# A helical minibinder and its interface with a DUF3291 protein

The starting design is a 78-residue minibinder whose three helices lie against its target, a DUF3291 domain-containing protein from Alphaproteobacteria. All structures and binding effects described here are computed, not measured.

Target: MKLAELNVAYAAHDLDSPKMADFMDNLDRVNALAERSPGYVWRLQSDSGNATDISVPDEPNMLPNMSLWDSVGDLGNYVFNTVHARFYERRAEWFKVMKSFHFVMWYVEDGHIPTLAEAMDRLAHLDQHGSSDHAFGWDYVDQSAWRRCAVAAE

Starting design: MDEFERREQELIKELRKIIKKMKKYKDAPNADEVFKKVFKRLGEELNKMNSPKLVSDEALGLIREILQLHKDFIDSRD

The two are predicted to dock like this:
Amino acid sequence: MKLAELNVAYAAHDLDSPKMADFMDNLDRVNALAERSPGYVWRLQSDSGNATDISVPDEPNMLPNMSLWDSVGDLGNYVFNTVHARFYERRAEWFKVMKSFHFVMWYVEDGHIPTLAEAMDRLAHLDQHGSSDHAFGWDYVDQSAWRRCAVAAE
Amino acid sequence: MDEFERREQELIKELRKIIKKMKKYKDAPNADEVFKKVFKRLGEELNKMNSPKLVSDEALGLIREILQLHKDFIDSRD
């Protein structure tokens, strides 16, 4: 089994706006860090090298970011030990606040590459039902996985 | 204050409570039960983040401290 992750963000401006140019540069850097992280398997991207030009059905300003990891511990190690401060510092320039769930995890069989449609169904399930074996957030993560999240600081 | 900042300040407040509780109870007879509840609470607070990539340096540092306290706790029992 592999751990799939989808996060979505709501862009404040059209991506071809000069206001979003630094966001695109920082996204490239963070994606490169993910690719070099232990347990990285795959990420959603187009020929552009990212997913910002991949349409979310019925959500034209929603930006998907999806990746596949060997374990939830490896994902957590990347997420919690990689510096993301540029996105937070400039959040009002780049993003709108979302009211609904915007992050979901689920397991897939080895060799399966999830589609965006599959991921959006998992996100909807999490939003409607809360965490379960089908779709979950960080509240569903086992304690053994949390222990692995601390390793990268060394 | 914008909504991102409000959510971030609420997160930081809860993360500091978690750290205080972990430090207080790490040597207690019921430490395992306390830490299990603390990590459930941590996960609930992390679900409220707008994005895994949209967290301040301050919040991230507190999360790393919690993870280190947990690792230290587990290692001390082996």

The binder's first helix sets Phe4 against target Arg91, Phe95, Lys96 and Val97. Its second and third helices gather hydrophobic side chains around target Phe80 and Trp146, and the third continues past target Arg147. The loop connecting these two helices runs along target Phe87, Tyr88 and His102. Each trial is compared with the working design, the best so far.

## The connecting loop and its flanking helices

Trial 1. What does S51Q, a longer polar side chain in the binder's loop, do?

Prediction: The replacement is neutral. Like serine, the glutamine hydrogen-bonds to target His102 through its backbone, and it also rests against that residue. Meanwhile, its loop neighbors lose contact with target Asn7, Val30 and Phe87, which may offset the gain. Ser51 stays.

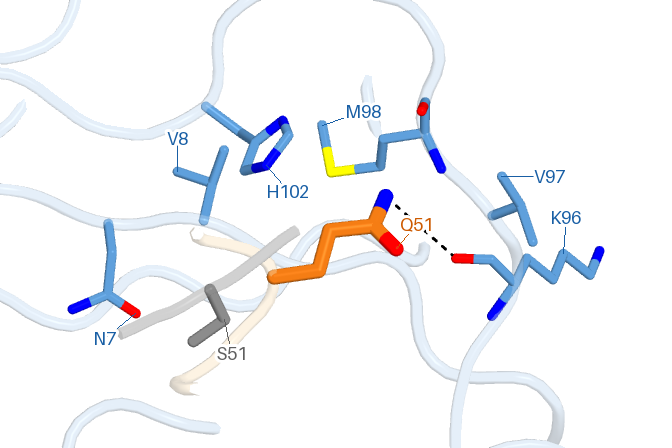
S51Q near target Asn7, Met98 and His102, with the old side chain gray, the new one orange and target residues blue. These views use one predicted model apiece and draw its polar contacts as dashes; a bond that most other predictions lack is treated as absent in the text.

Trial 2. How does I74M, near the end of the third helix, affect binding?

Prediction: The variant is predicted to bind better. Both side chains lean on target Arg147, but now binder Asp78 forms a salt bridge with that arginine, and binder Lys36 and His70 reach target Gln143 and Trp146, respectively. Flexible, unbranched methionine may let this region settle more closely. I74M enters the working design.

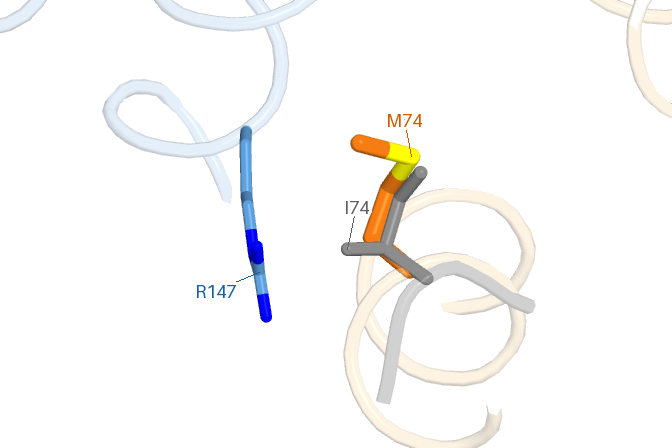
I74M beside target Arg147.

Trial 3. One turn back along the helix, what comes of H70L?

Prediction: Computed binding is about the same. Leucine still touches target Gln143 and Trp146, but gives up histidine's hydrogen bond to Gln143 and its contact with target Arg147. Nonpolar contact with the tryptophan may compensate. The binder keeps His70.

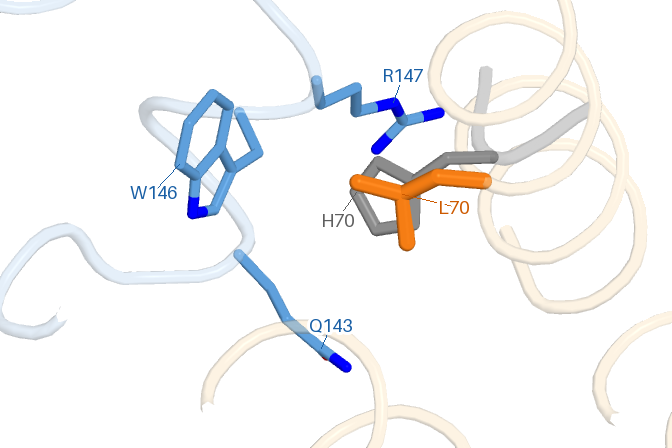
H70L with target Gln143, Trp146 and Arg147.

Trial 4. What happens when L46V/N50L/M74D changes the second helix, loop and third helix together?

Prediction: The combination is predicted to be deleterious. Binder Val46 still meets target Phe80 and Trp138 but, unlike leucine, falls short of Trp146. Binder Leu50 preserves the backbone hydrogen bond to target His102, and binder Asp74 stays against target Arg147 and adds a salt bridge.

Poorer filling of the aromatic patch could be responsible, as could the lower helix preference of valine and aspartate, but the effects cannot be separated. None of these replacements is kept.

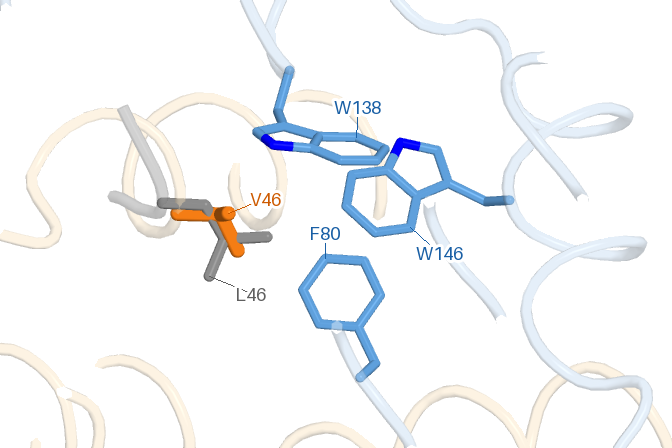
L46V among target Phe80, Trp138 and Trp146.

## Along the target's aromatic surface

Trial 5. What follows when L54F puts an aromatic ring in the loop?

Prediction: Modelled binding changes little. Leucine touches target Phe87 and Phe95, whereas phenylalanine touches Arg91 and Phe95. The ring seems to trade one neighbor for another, and binder Leu54 remains.

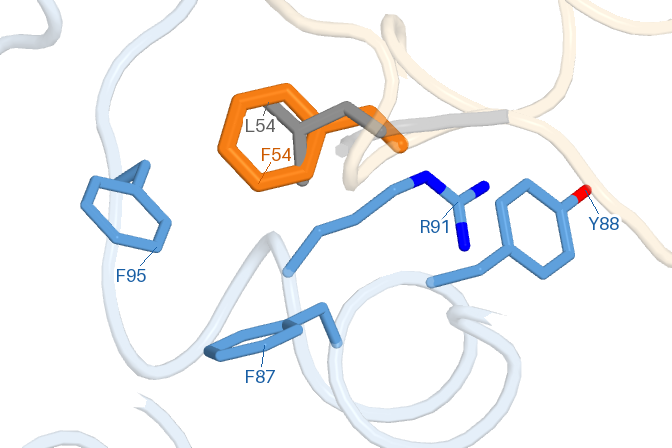
L54F with target Phe87, Tyr88, Arg91 and Phe95.

Trial 6. And what of a ring earlier in the loop, with N50Y?

Prediction: This is predicted to be neutral. Asparagine's backbone hydrogen bond to target His102 gives way to tyrosine lying against target Met98 and His102. The exchange appears roughly even, so the working design is unchanged.

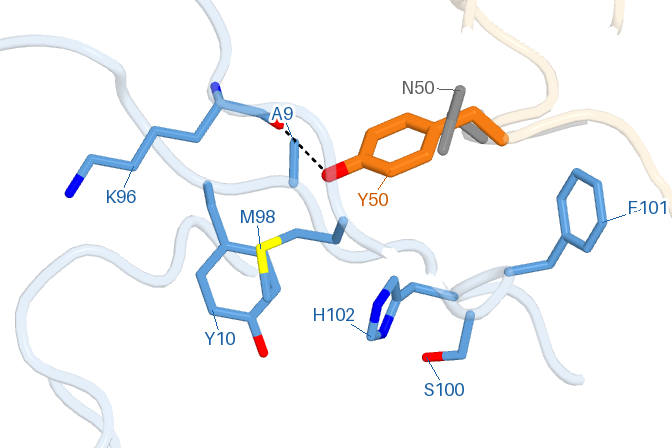
N50Y near target Met98, Phe101 and His102.

Trial 7. At the start of the third helix, how does D57W fare?

Prediction: It is expected to bind about as well as the working design. Aspartate only grazes target Val83 and Ala85, while tryptophan settles against both and hydrogen-bonds to target Glu89. The contacts do not clearly explain why this brings no gain. Binder Asp57 stays.

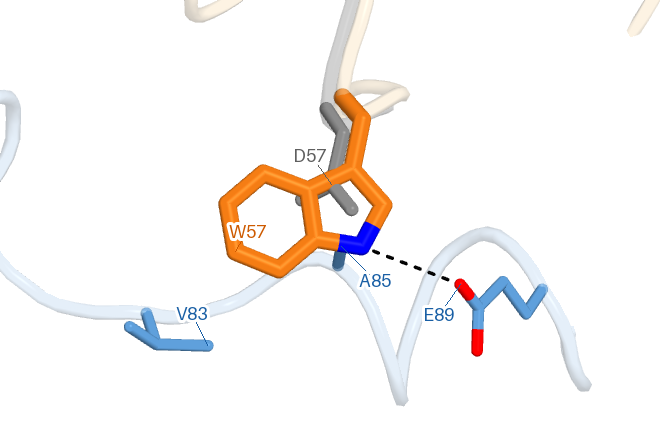
D57W with target Val83, Ala85 and Glu89.

Trial 8. What is the effect of L46P in the second helix?

Prediction: The variant is predicted to bind far worse. Leucine nestles among target Phe80, Trp138 and Trp146, but with proline the binder cannot be placed reliably, so there are no new contacts to read. Proline lacks both leucine's reach and the backbone NH that a helix uses for hydrogen bonding, so it probably disturbs the helix as well as the packing. The binder retains Leu46.

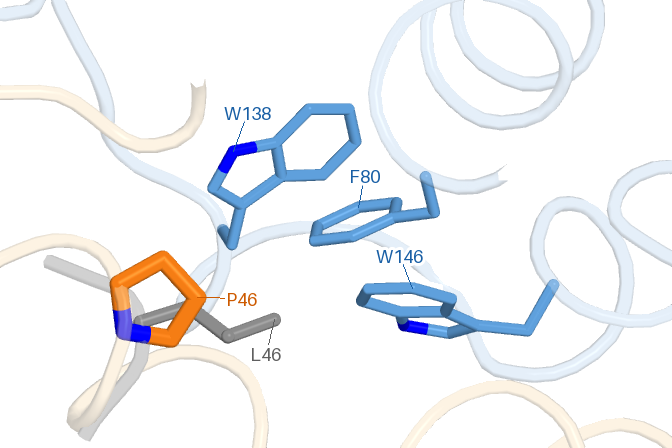
L46P with target Phe80, Trp138 and Trp146.

## From the loop into the third helix

Trial 9. What does removing a loop charge with K53L do?

Prediction: The computed effect is neutral. Leucine lies against target His84 and Phe87 just as lysine does, suggesting that these contacts rely on lysine's hydrocarbon stem more than its charge. The working design stays as it is.

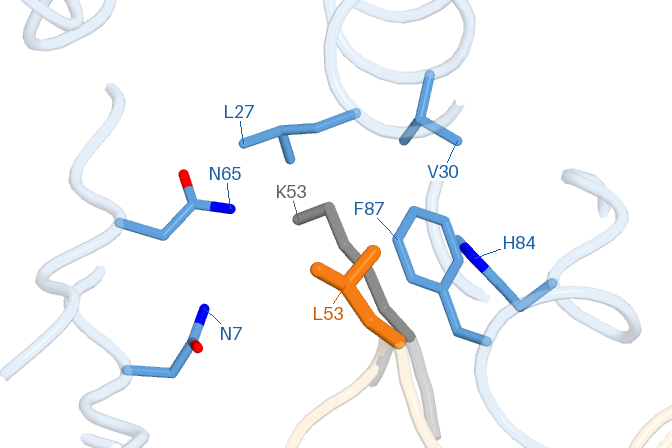
K53L near target Val30, His84 and Phe87.

Trial 10. How does the interface respond to S51M/P52G/D57P, spanning the loop and the start of the third helix?

Prediction: Binding is predicted to be much the same. Where serine made only glancing contact, binder Met51 meets target Asn7, Ala9 and Phe95. Binder Gly52 loses proline's contacts with target Asn7, Val79, His84 and Phe103, but its backbone hydrogen-bonds to target Trp138. Binder Pro57 reaches target Tyr88, and is perhaps tolerated because a helix's first turn readily accepts proline. Gains and losses seem to balance, and the set is not adopted.

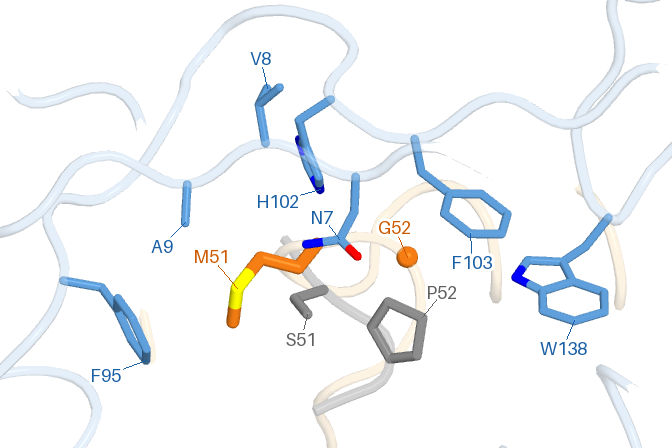
S51M/P52G with target Asn7, Ala9, Phe95, Phe103 and Trp138.

Trial 11. What if S56D places a negative charge at the loop's end?

Prediction: This too is predicted to be neutral. Serine touches target Tyr88, while aspartate finds no lasting partner. Elsewhere, target Arg91 swaps a salt bridge from binder Asp2 to binder Glu8. The serine contact appears dispensable, though Ser56 remains.

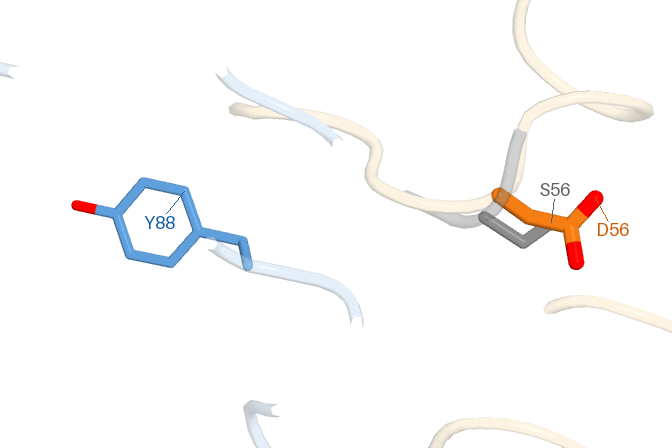
S56D beside target Tyr88.

Trial 12. How does R64N, shorter and uncharged, fare in the third helix?

Prediction: Modelled binding holds steady. Arginine hydrogen-bonds to the backbone of target Phe80 and Asn81. Asparagine keeps the Phe80 bond and touches target Val151, which may make up for losing Asn81. The replacement is not carried forward.

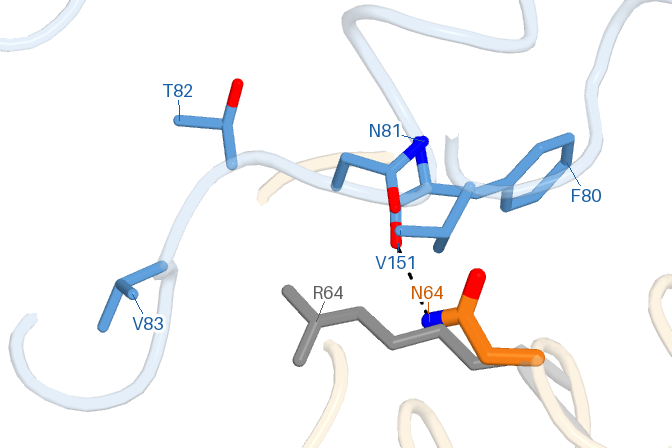
R64N with target Phe80, Asn81 and Val151.

## Around the target's tryptophans and the rim

Trial 13. What comes of F39M, exchanging a ring for a flexible chain in the second helix?

Prediction: The replacement is computed to be favorable. Both side chains rest on target Trp146, and binder Lys36 loses touch with target Gln143, so the contacts alone do not explain the gain. Methionine may mold to the tryptophan more easily than a rigid ring does. F39M joins I74M in the working design.

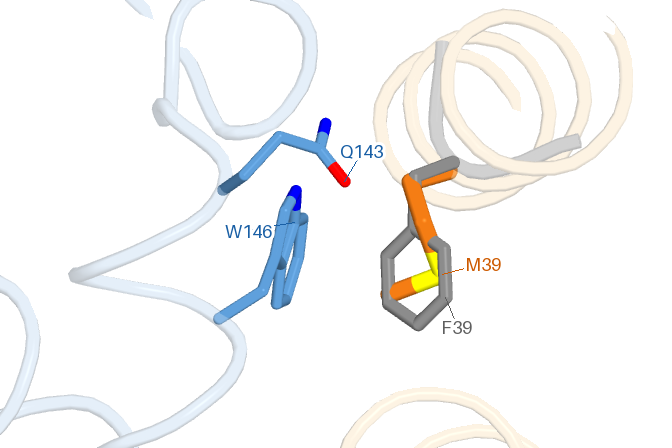
F39M beside target Gln143 and Trp146.

Trial 14. At the binder's C-terminus, what does D78V do?

Prediction: It is predicted to be neutral. The salt bridge to target Arg147 disappears, and valine makes no stable contact in its place. An exposed ion pair at a mobile chain end may be worth little, since water competes for both charges. Binder Asp78 stays.

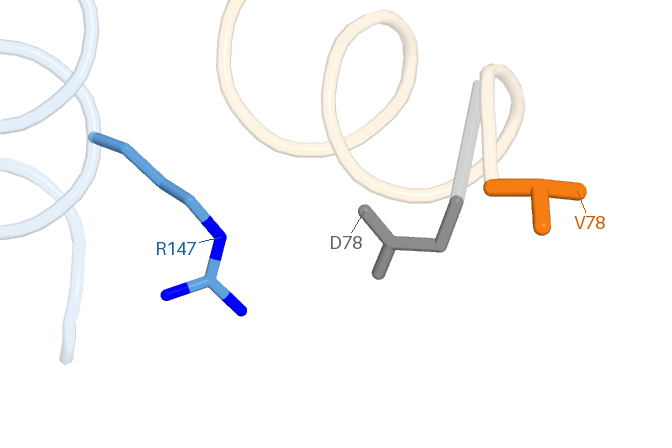
D78V near target Arg147.

Trial 15. What results from E8D/N47D/K53L, in the first helix, second helix and loop?

Prediction: Together they are predicted to be beneficial. Binder Asp8 touches target Tyr88 as glutamate did, and binder Leu53 keeps target His84 and Phe87 while losing Val30. Binder Asp47 retains asparagine's contact with target Gly137 and hydrogen bond to the backbone of target Trp138. It also lies against Trp138 and now bonds to the backbone of target Asp139.

Backbone NH groups are good partners for a carboxylate, which might outweigh the nearby negative charge of Asp139. K53L alone was neutral in an earlier working design, but neither aspartate is tested alone, so the credit belongs to the set. All three are carried forward.

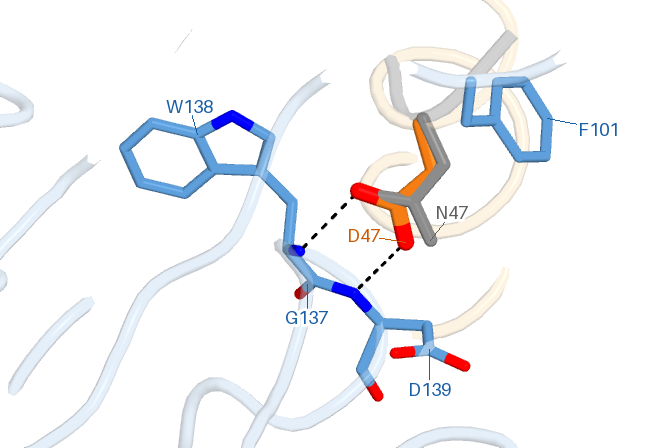
N47D with target Gly137, Trp138 and Asp139.

Trial 16. Across the same three segments, how does E5D/K40H/L54I fare?

Prediction: Computed binding is about unchanged. Binder Asp5 exchanges glutamate's salt bridge with target Arg91 for a hydrogen bond to target Tyr88. Binder His40 leans on target Asp139, whose backbone lysine had bonded to. Binder Ile54 keeps target Arg91 and Phe95 but loses Phe87. These changes may be small or may cancel, and none is kept.

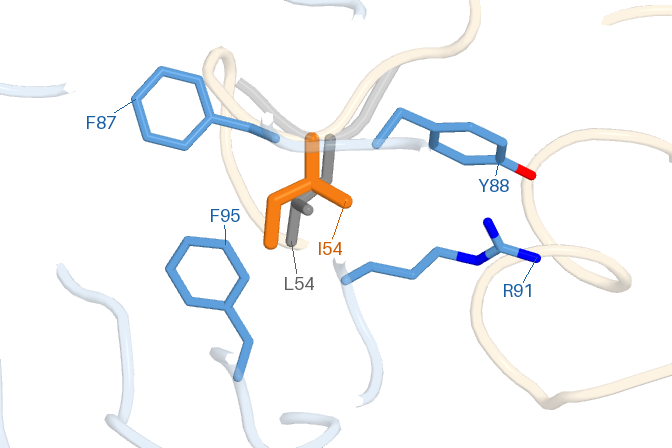
L54I with target Phe87, Tyr88, Arg91 and Phe95.

Trial 17. What does one more carbon in the loop, through V55I, do?

Prediction: The replacement is predicted to be neutral. Valine and isoleucine both merely brush target Tyr88, so the added carbon apparently has little to engage. The binder keeps Val55.

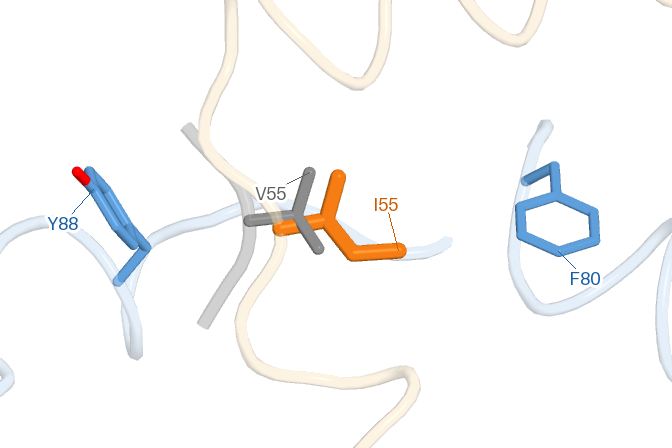
V55I near target Phe80 and Tyr88.

## The whole interface

The best design overall carries E8D/F39M/N47D/K53L/I74M. It is predicted to bind far better than the start, and its interface is modelled with confidence.

Final design: MDEFERRDQELIKELRKIIKKMKKYKDAPNADEVFKKVMKRLGEELDKMNSPLLVSDEALGLIREILQLHKDFMDSRD

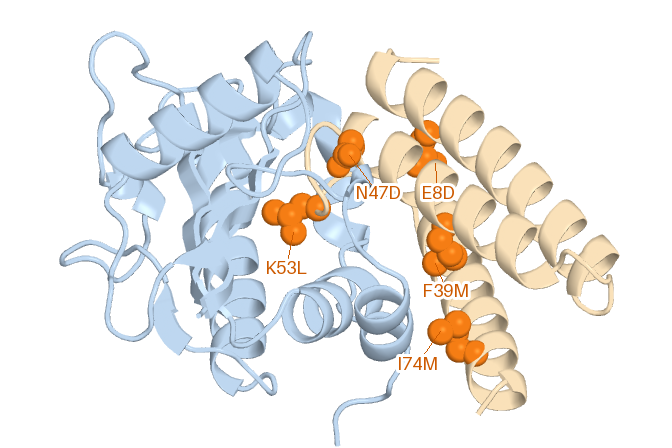
The final complex, with the target pale blue, the binder pale orange and side chains that differ from the start as orange spheres.

What, then, does this target want? The predictions favor hydrophobic side chains on intact helices against target Phe80, Trp138 and Trp146. Binder Leu46 spans that patch, joined by Leu42, Leu60, Ile63 and Leu67, which, like binder Phe4 near target Phe95, make contacts but are never varied. Methionine is favored over phenylalanine at binder position 39 and over isoleucine at 74, facing target Trp146 and Arg147, respectively. Binder Asp47, bonded to the target's backbone, is favored in company with Asp8 and Leu53.

The binder's loop tolerates varied chemistry, but extra bulk or contact there brings no predicted gain by itself. The predictions argue most strongly against proline at binder position 46, and also against L46V/N50L/M74D, despite its added salt bridge.